User: The target is a transcriptional regulator from Bacteroides, possibly just one domain of it, and the binder is a nanobody. How does the starting design sit on it?

Target: MDAIILQENIEGLLSLVRMLLPGGGSAGCVYLDDLSALQRSIHEKINDLYSQRGETPEQDATLCLAILQGYNVSMYANPEDEERKQAVLTRSLSLLDVLPPSLLKQQLSAVCHGMQELCEIN

Starting design: DVQLVESGGGLVQPGGSLRLSCAYSGSTRRFKNLDWYRQAPGKERELVAGIFRIIFGNADSTNYADSVKGRFTISRDSAKNTVYLQMNSLKPEDTAVYYCNAKRSRGGEIIDYWGQGTQVTVSS

Modelled complex:
Amino acid sequence: MDAIILQENIEGLLSLVRMLLPGGGSAGCVYLDDLSALQRSIHEKINDLYSQRGETPEQDATLCLAILQGYNVSMYANPEDEERKQAVLTRSLSLLDVLPPSLLKQQLSAVCHGMQELCEIN
Amino acid sequence: DVQLVESGGGLVQPGGSLRLSCAYSGSTRRFKNLDWYRQAPGKERELVAGIFRIIFGNADSTNYADSVKGRFTISRDSAKNTVYLQMNSLKPEDTAVYYCNAKRSRGGEIIDYWGQGTQVTVSS
């Protein structure tokens, strides 16, 4: 996928994710009918983007961040989604090793550590 | 094991208010979802309100069934490991056993934890 088109699709995913954040819905809340439709759209966007790679470490980190945020707001869980989430998490940790100090690095690091806390296994 | 204990149910007149509490035996920050369900006699258990944790912002996203729109408010006190359901403008159709629920991911599966339930009865 062309890097400009990839960036547009990343922003498309993020715009859907933002609708599920505090202050994103009517009166600061999301109703269940709207929630299911948004989560389905987010899941479809992740499926389109999962196999893509950014042209730079920064774009690839932005892609990984968007995908992890999309999984964070999802209420669905199936084995394929959990495998993909773990793969993106592993990729994100590798990117943190090469990213320079930046807001992007801080955001990706925070999401990775939060995801590890939620996914910790015995 | 994680344990969830509901409290605050009771008998109330139409238009009244109740506040349900769900105490968690562990940190609520480790759960993907923290939800309230209800089950009326002869009906399926339905999701009433939910919280899912926003990892990157230390914030919660909340959601509600249309039937409780503008009347119920879900909230979390992370320091007390407690989730609340403030129920206002109660109607007879809100009569049900209310259950708190928590979900976490473990080994590629979603695991549900349920409380024992608390009865809410709205009757004139």
């Amino acid at each position: 996928m062309d890097a400009i088109i990839l960036q547009e699709n990343i922003e498309g995913l993020l715009s859907l994710v933002r609708m599920l954040l505090p202050g994103g819905g009517s009166a600061g809340c999301v109703y269940l009918d709207d929630l299911s439709a948004l989560q389905r759209s987010i899941h479809e966007k992740i499926n389109d983007l999962y196999s893509q790679r950014g042209e730079t470490p920064e774009q690839d980190a932005t892609l990984c961040l968007a995908i992890l945020q999309g999984y964070n707001v999802s209420m669905y869980a199936n084995p394929e989604d959990e495998e993909r989430k773990q793969a993106v998490l592993t990729r994100s940790l590798s990117l943190l090793d090469v990213l320079p100090p930046s807001l992007l690095k801080q955001q990706l690091s925070a999401v990775c550590h939060g995801m590890q806390e939620l996914c910790e296994i015995n | 094991d994680v344990q969830l204990v509901e409290s605050g149910g009771g008998l109330v007149q139409p238009g009244g208010s109740l506040r349900l509490s769900c105490a968690y035996s562990g940190s609520t920050r480790r759960f993907k979802n923290l939800d309230w369900y209800r089950q009326a006699p002869g009906k399926e258990r339905e999701l009433v309100a939910g919280i899912f944790r926003i990892i990157f912002g230390n914030a919660d996203s909340t959601n509600y069934a249309d039937s409780v729109k503008g009347r119920f408010t879900i909230s979390r006190d992370s320091a007390k490991n407690t989730v609340y359901l403030q129920m206002n403008s109660l109607k007879p159709e809100d009569t049900a056993v209310y259950y708190c629920n928590a979900k976490r991911s473990r080994g590629g599966e979603i695991i549900d934890y349920w409380g024992q339930g608390t009865q809410v009865t709205v009757s004139s």

Reply: It has no reliably predicted placement. Every structure and binding outcome here is computed, not measured. Numbering runs sequentially along each chain, without an antibody scheme.

User: The first round tries K32I in the binder's CDR1. What happens?

Reply: Computed binding goes down, so the starting design stays. Neither version has a dependable pose, so contacts cannot explain why.

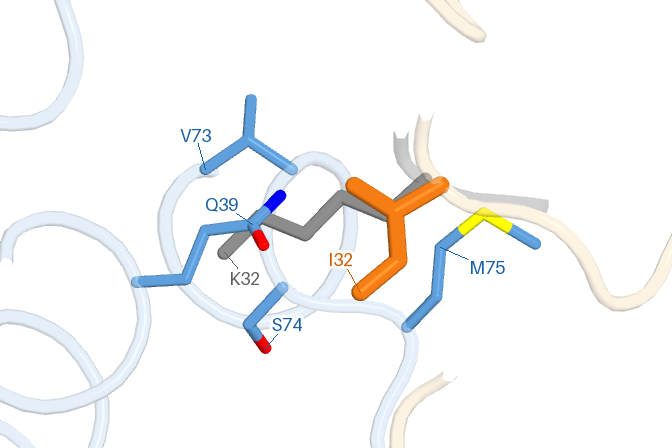
K32I near target Q39, V73, S74 and M75, with the old binder laid onto the new pose, the old side chain gray, the new one orange and target residues blue. These views use one predicted model apiece and draw its polar contacts as dashes; a bond that most other predictions lack is treated as absent in the text.

User: What about R30K in CDR1, with R104W and S105R in CDR3?

Reply: The trio scores below the starting design and is dropped. The placement remains uncertain, and no single mutation can be blamed.

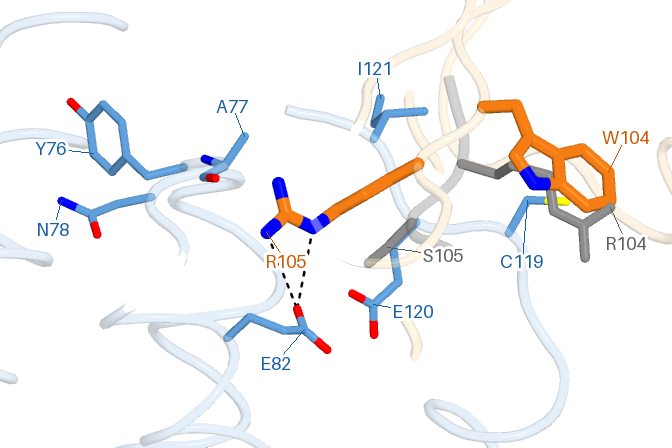
S105R and R104W near target Y76, A77, N78 and E82.

User: And F31W in CDR1?

Reply: It brings a predicted loss. The larger ring leaves the binder still without a settled position, so the cause is unclear.

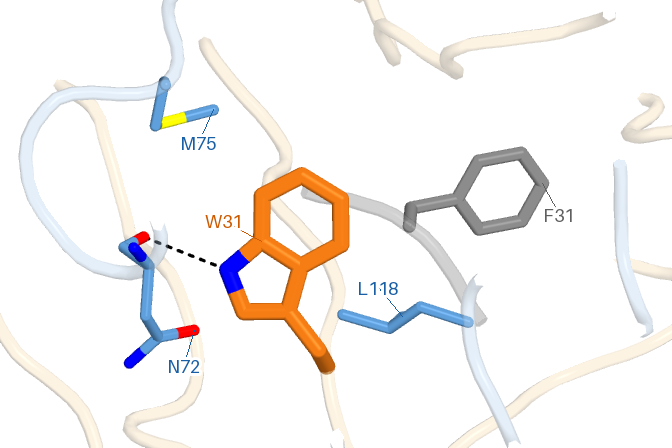
F31W near target N72, M75 and L118, with the old binder laid onto the new pose.

User: How does S105L in CDR3 fare?

Reply: Computed binding goes up, making this the best design so far. A credible pose appears, with L105 resting against M75 and Y76 in a target loop and its backbone hydrogen-bonding to target N122. Leucine probably offers that loop more nonpolar surface than serine can.

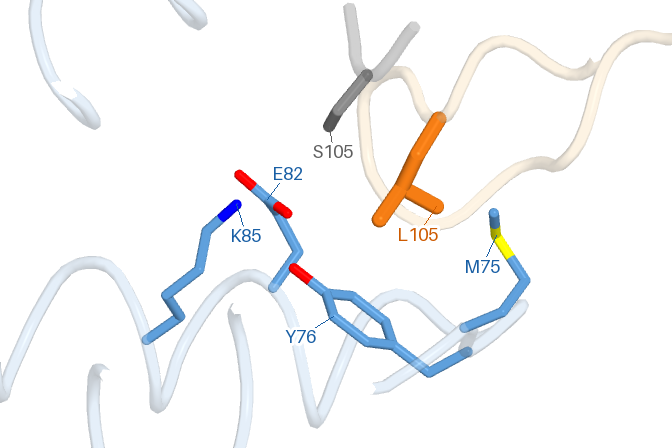
S105L near target M75, Y76, E82 and K85.

User: What does F56H in CDR2 do?

Reply: It causes a large predicted loss and is discarded. F56 lies against target Q107 and V111, whereas with histidine the pose becomes unreliable. This spot seems to prefer a greasy ring to a smaller, polar one.

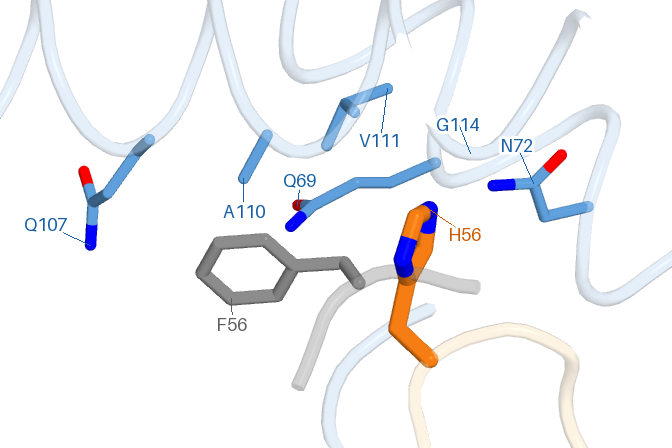
F56H near target Q69, N72, Q107 and V111.

User: And I55V in CDR2 together with L105E in CDR3?

Reply: The pair scores far above the best design so far, and both are kept. V55 retains isoleucine's backbone hydrogen bond to target N72 and its packing on N72, G114 and M115, while adding V111 and L118. The smaller side chain may nestle better against that helix.

E105 gives up leucine's N122 bond and Y76 packing but still touches target M75. It hydrogen-bonds to the Y76 backbone and forms a salt bridge with K85, despite the nearby negative E82. Binder K32 also trades a hydrogen bond to target N72 for bonds to the Y71 and S74 backbones. Neither mutation can take the credit alone.

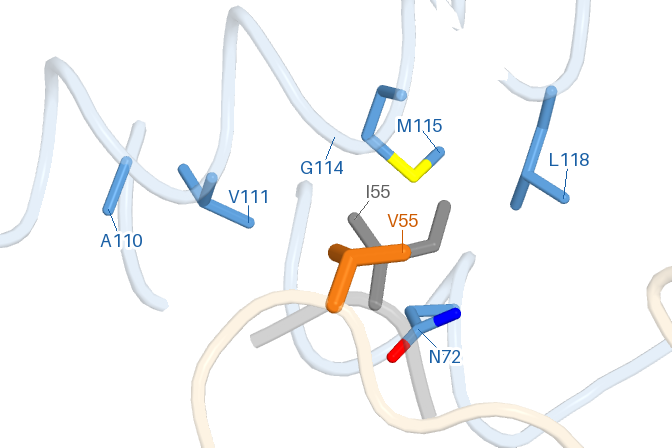
I55V near target N72, V111, G114, M115 and L118.

User: What comes of K32A in CDR1?

Reply: Computed binding drops sharply, so lysine stays. Besides those backbone bonds, K32 lies along target N72 and M75. Alanine has neither the reach nor the amino group, which plausibly explains why no firm pose remains.

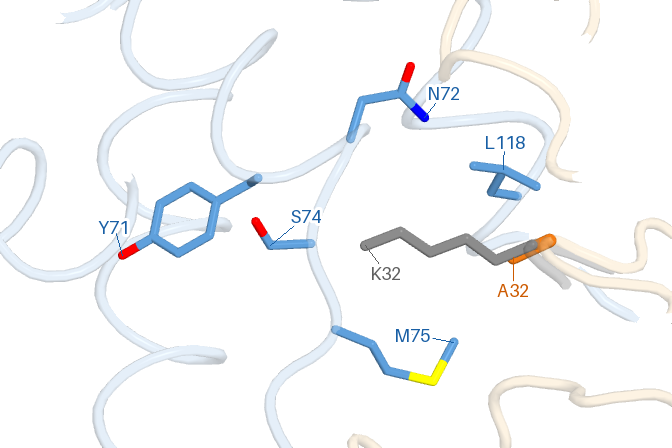
K32A near target Y71, N72, S74 and M75, with the variant laid onto the earlier design's pose.

User: How about G108E and E109D in CDR3?

Reply: They give a predicted loss and are not kept. E108 preserves glycine's backbone pairing with target N78 and adds packing on N78 and P79, while position 109 only grazes A77 either way. Elsewhere, binder E105 loses its bond to target Y76, binder F56 leaves target V73, and binder D66 approaches the like-charged target D33. Those shifts may outweigh the added packing.

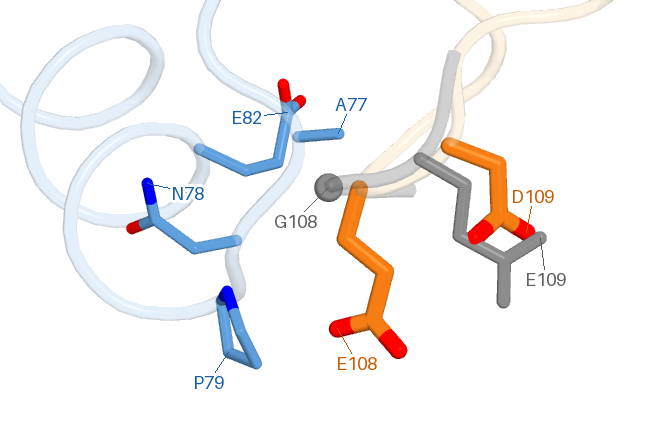
G108E and E109D near target A77, N78, P79 and E82.

User: And F56N in CDR2 with E105P in CDR3?

Reply: This variant scores far below the best design so far and is set aside. It has no trustworthy pose. Asparagine removes a ring that touches target V17, L21, Q69, N72, V73 and V111, and proline removes the charge that pairs with target K85. Either could be responsible.

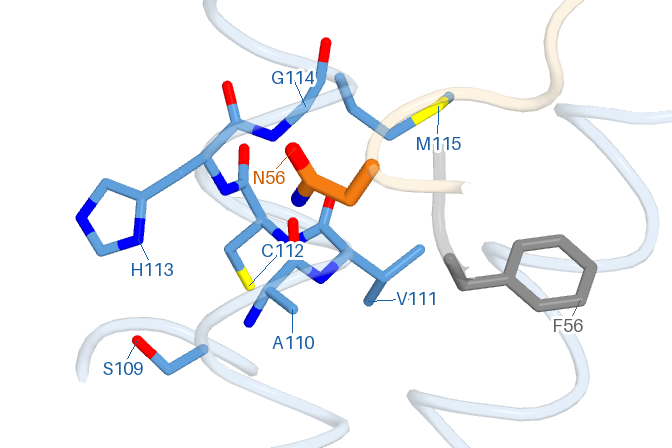
F56N near target A110, V111, G114 and M115, with the variant laid onto the earlier design's pose.

User: What happens with F52L in CDR2?

Reply: There is a predicted gain, and L52 carries forward. Both side chains touch target V73. Binder N63 now meets target V30, although binder F56 loses target V17 and binder D66 nears target D33. The smaller leucine may let the framework settle closer, but the contacts give no clear explanation.

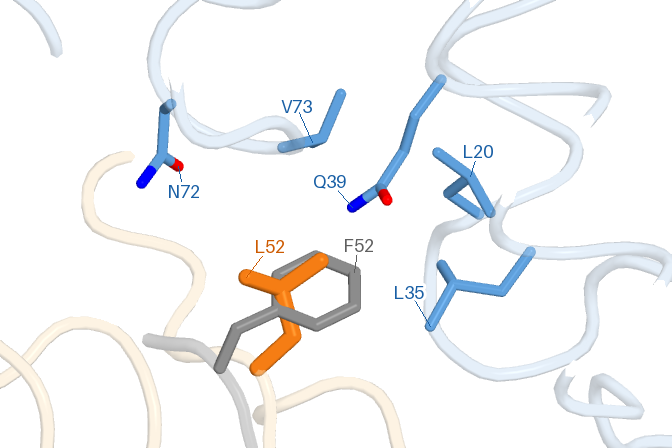
F52L near target L20, L35 and V73.

User: And R106N in CDR3?

Reply: Computed binding falls a long way, so arginine stays. R106 leans on target N122, while the shorter asparagine makes no lasting contact. Reach may matter, though that contact alone hardly accounts for so large a drop.

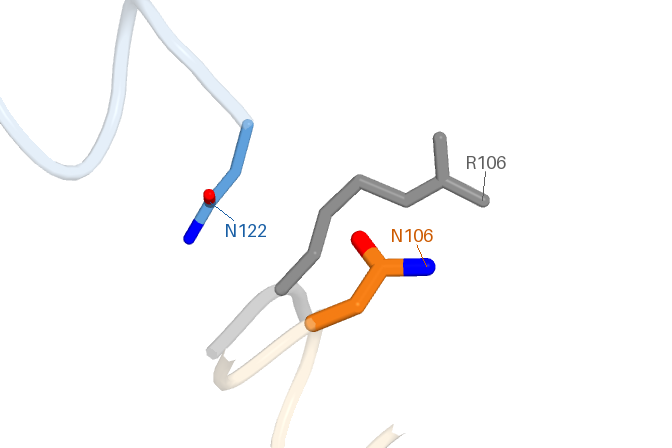
R106N near target N122.

User: What about L52R in CDR2 with G108T in CDR3?

Reply: The result is a large predicted loss, and neither is kept. R52 leaves target V73 to touch L35 and hydrogen-bond to the L20 backbone, bringing charge into a nonpolar area. T108 touches target P79 but lacks glycine's backbone pairing with N78. Binder K32 and R53 also lose contacts with target N72, and binder V55 with target L118. New contacts at target P22 and A110 apparently do not compensate.

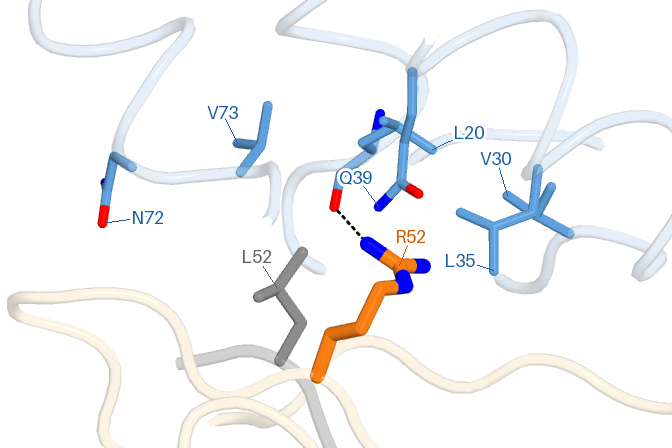
L52R near target L20, L35 and V73.

User: How do F56Y in CDR2 and I110L in CDR3 turn out?

Reply: They score far below the best design so far and are dropped. Y56 keeps target V111 and adds A110, but loses L21, Q69, N72 and V73. Binder R53 and V55 lose N72 contacts too. L110 only brushes target M75 and A77, where isoleucine packs. Tyrosine's hydroxyl may displace the ring, although the paired mutations leave that unproven.

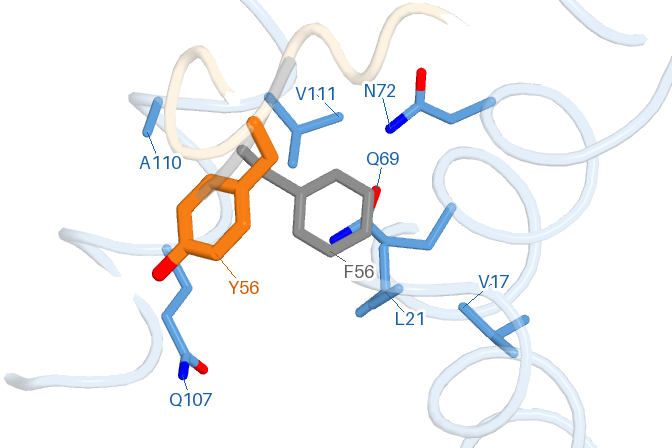
F56Y near target L21, Q69, N72, A110 and V111.

User: And R29W, I54G and R106Y, one in each CDR?

Reply: Computed binding goes down steeply, so all three are discarded. The pose becomes uncertain, and the old side chains each had a partner: R29 a salt bridge with target E117, I54 packing on target L21, and R106 contact with target N122. Their separate costs are unknown.

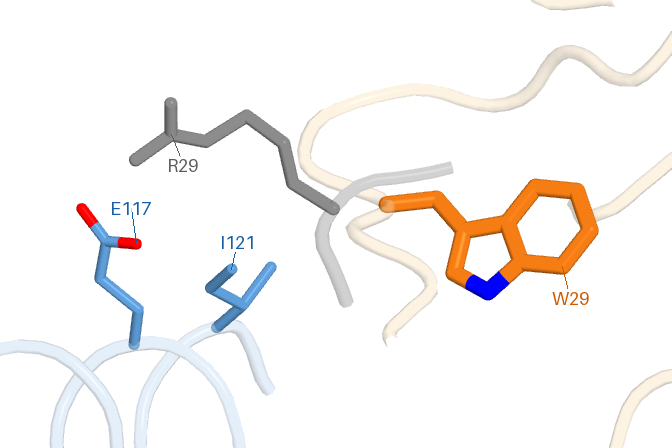
R29W near target E117 and I121, with the variant laid onto the earlier design's pose.

User: What do G57L in CDR2 and E109Y and I110L in CDR3 do?

Reply: Together they yield a predicted gain and become the best design so far. L57 reaches target L21, where glycine has no stable contact. Y109 skims target A77, as glutamate does, and also P79. L110 holds target M75 but releases A77. Binder K32 and E105 lose target M75, and binder A59 loses target P22.

The added nonpolar packing on L21 is a plausible benefit, though not isolated. Since I110L is tolerated here, F56Y looks the likelier cause of the earlier loss.

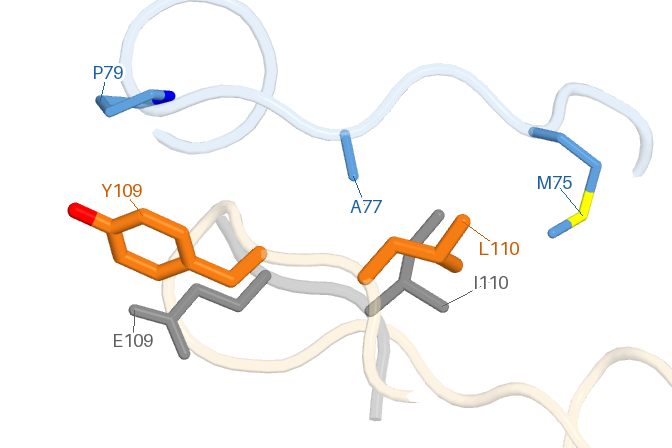
I110L and E109Y near target M75, A77 and P79.

User: And F56W in CDR2?

Reply: Computed binding is essentially unchanged, so F56 stays. Tryptophan keeps the contacts with target L21, Q69, N72 and V111 and adds V17, V73 and A110. The site seems to accept a larger hydrophobic ring without rewarding it.

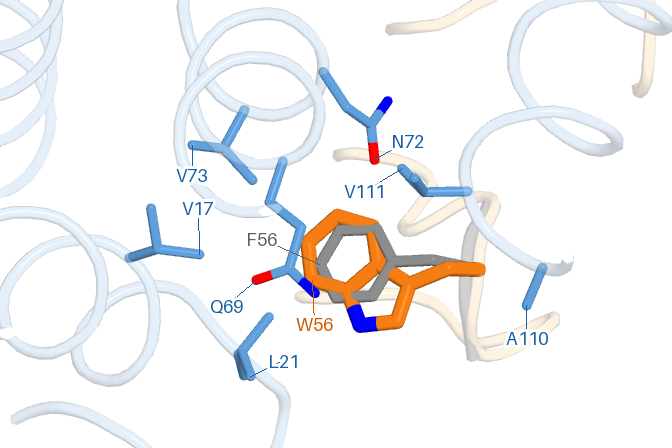
F56W near target V17, L21, Q69, N72, V73, A110 and V111.

User: Which design is best overall?

Reply: The one carrying F52L, I55V, G57L, S105E, E109Y and I110L. It scores far above the start and has a confidently modelled interface.

Final design: DVQLVESGGGLVQPGGSLRLSCAYSGSTRRFKNLDWYRQAPGKERELVAGILRIVFLNADSTNYADSVKGRFTISRDSAKNTVYLQMNSLKPEDTAVYYCNAKRERGGYLIDYWGQGTQVTVSS

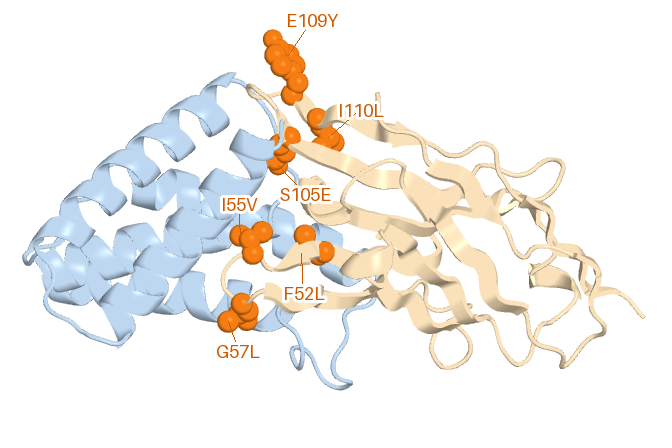
The whole final complex, with the target pale blue, the binder pale orange and side chains that differ from the start as orange spheres.

User: What does this target want from a binder?

Reply: The predictions favor a hydrophobic CDR2. That means phenylalanine or tryptophan at 56 against target L21, Q69, N72 and V111, with aliphatic neighbors: L52 on target V73, V55 on target G114 and L118, and I54 and L57 on target L21.

Around this core they favor long polar side chains: K32 bonding to the target backbone at Y71, N72 and S74, R29 pairing with target E117, E105 pairing with target K85, and arginine at 106. G108 pairs its backbone with target N78, and L110 covers target M75. The framework contributes too, with N63, Y64, D66 and K69 lying along target C29 to L32.

The predictions argue against histidine at 56 and against shortening K32 or R106. Less certainly, because these come with other mutations, they also disfavor asparagine or tyrosine at 56, arginine at 52, proline at 105 and replacing G108.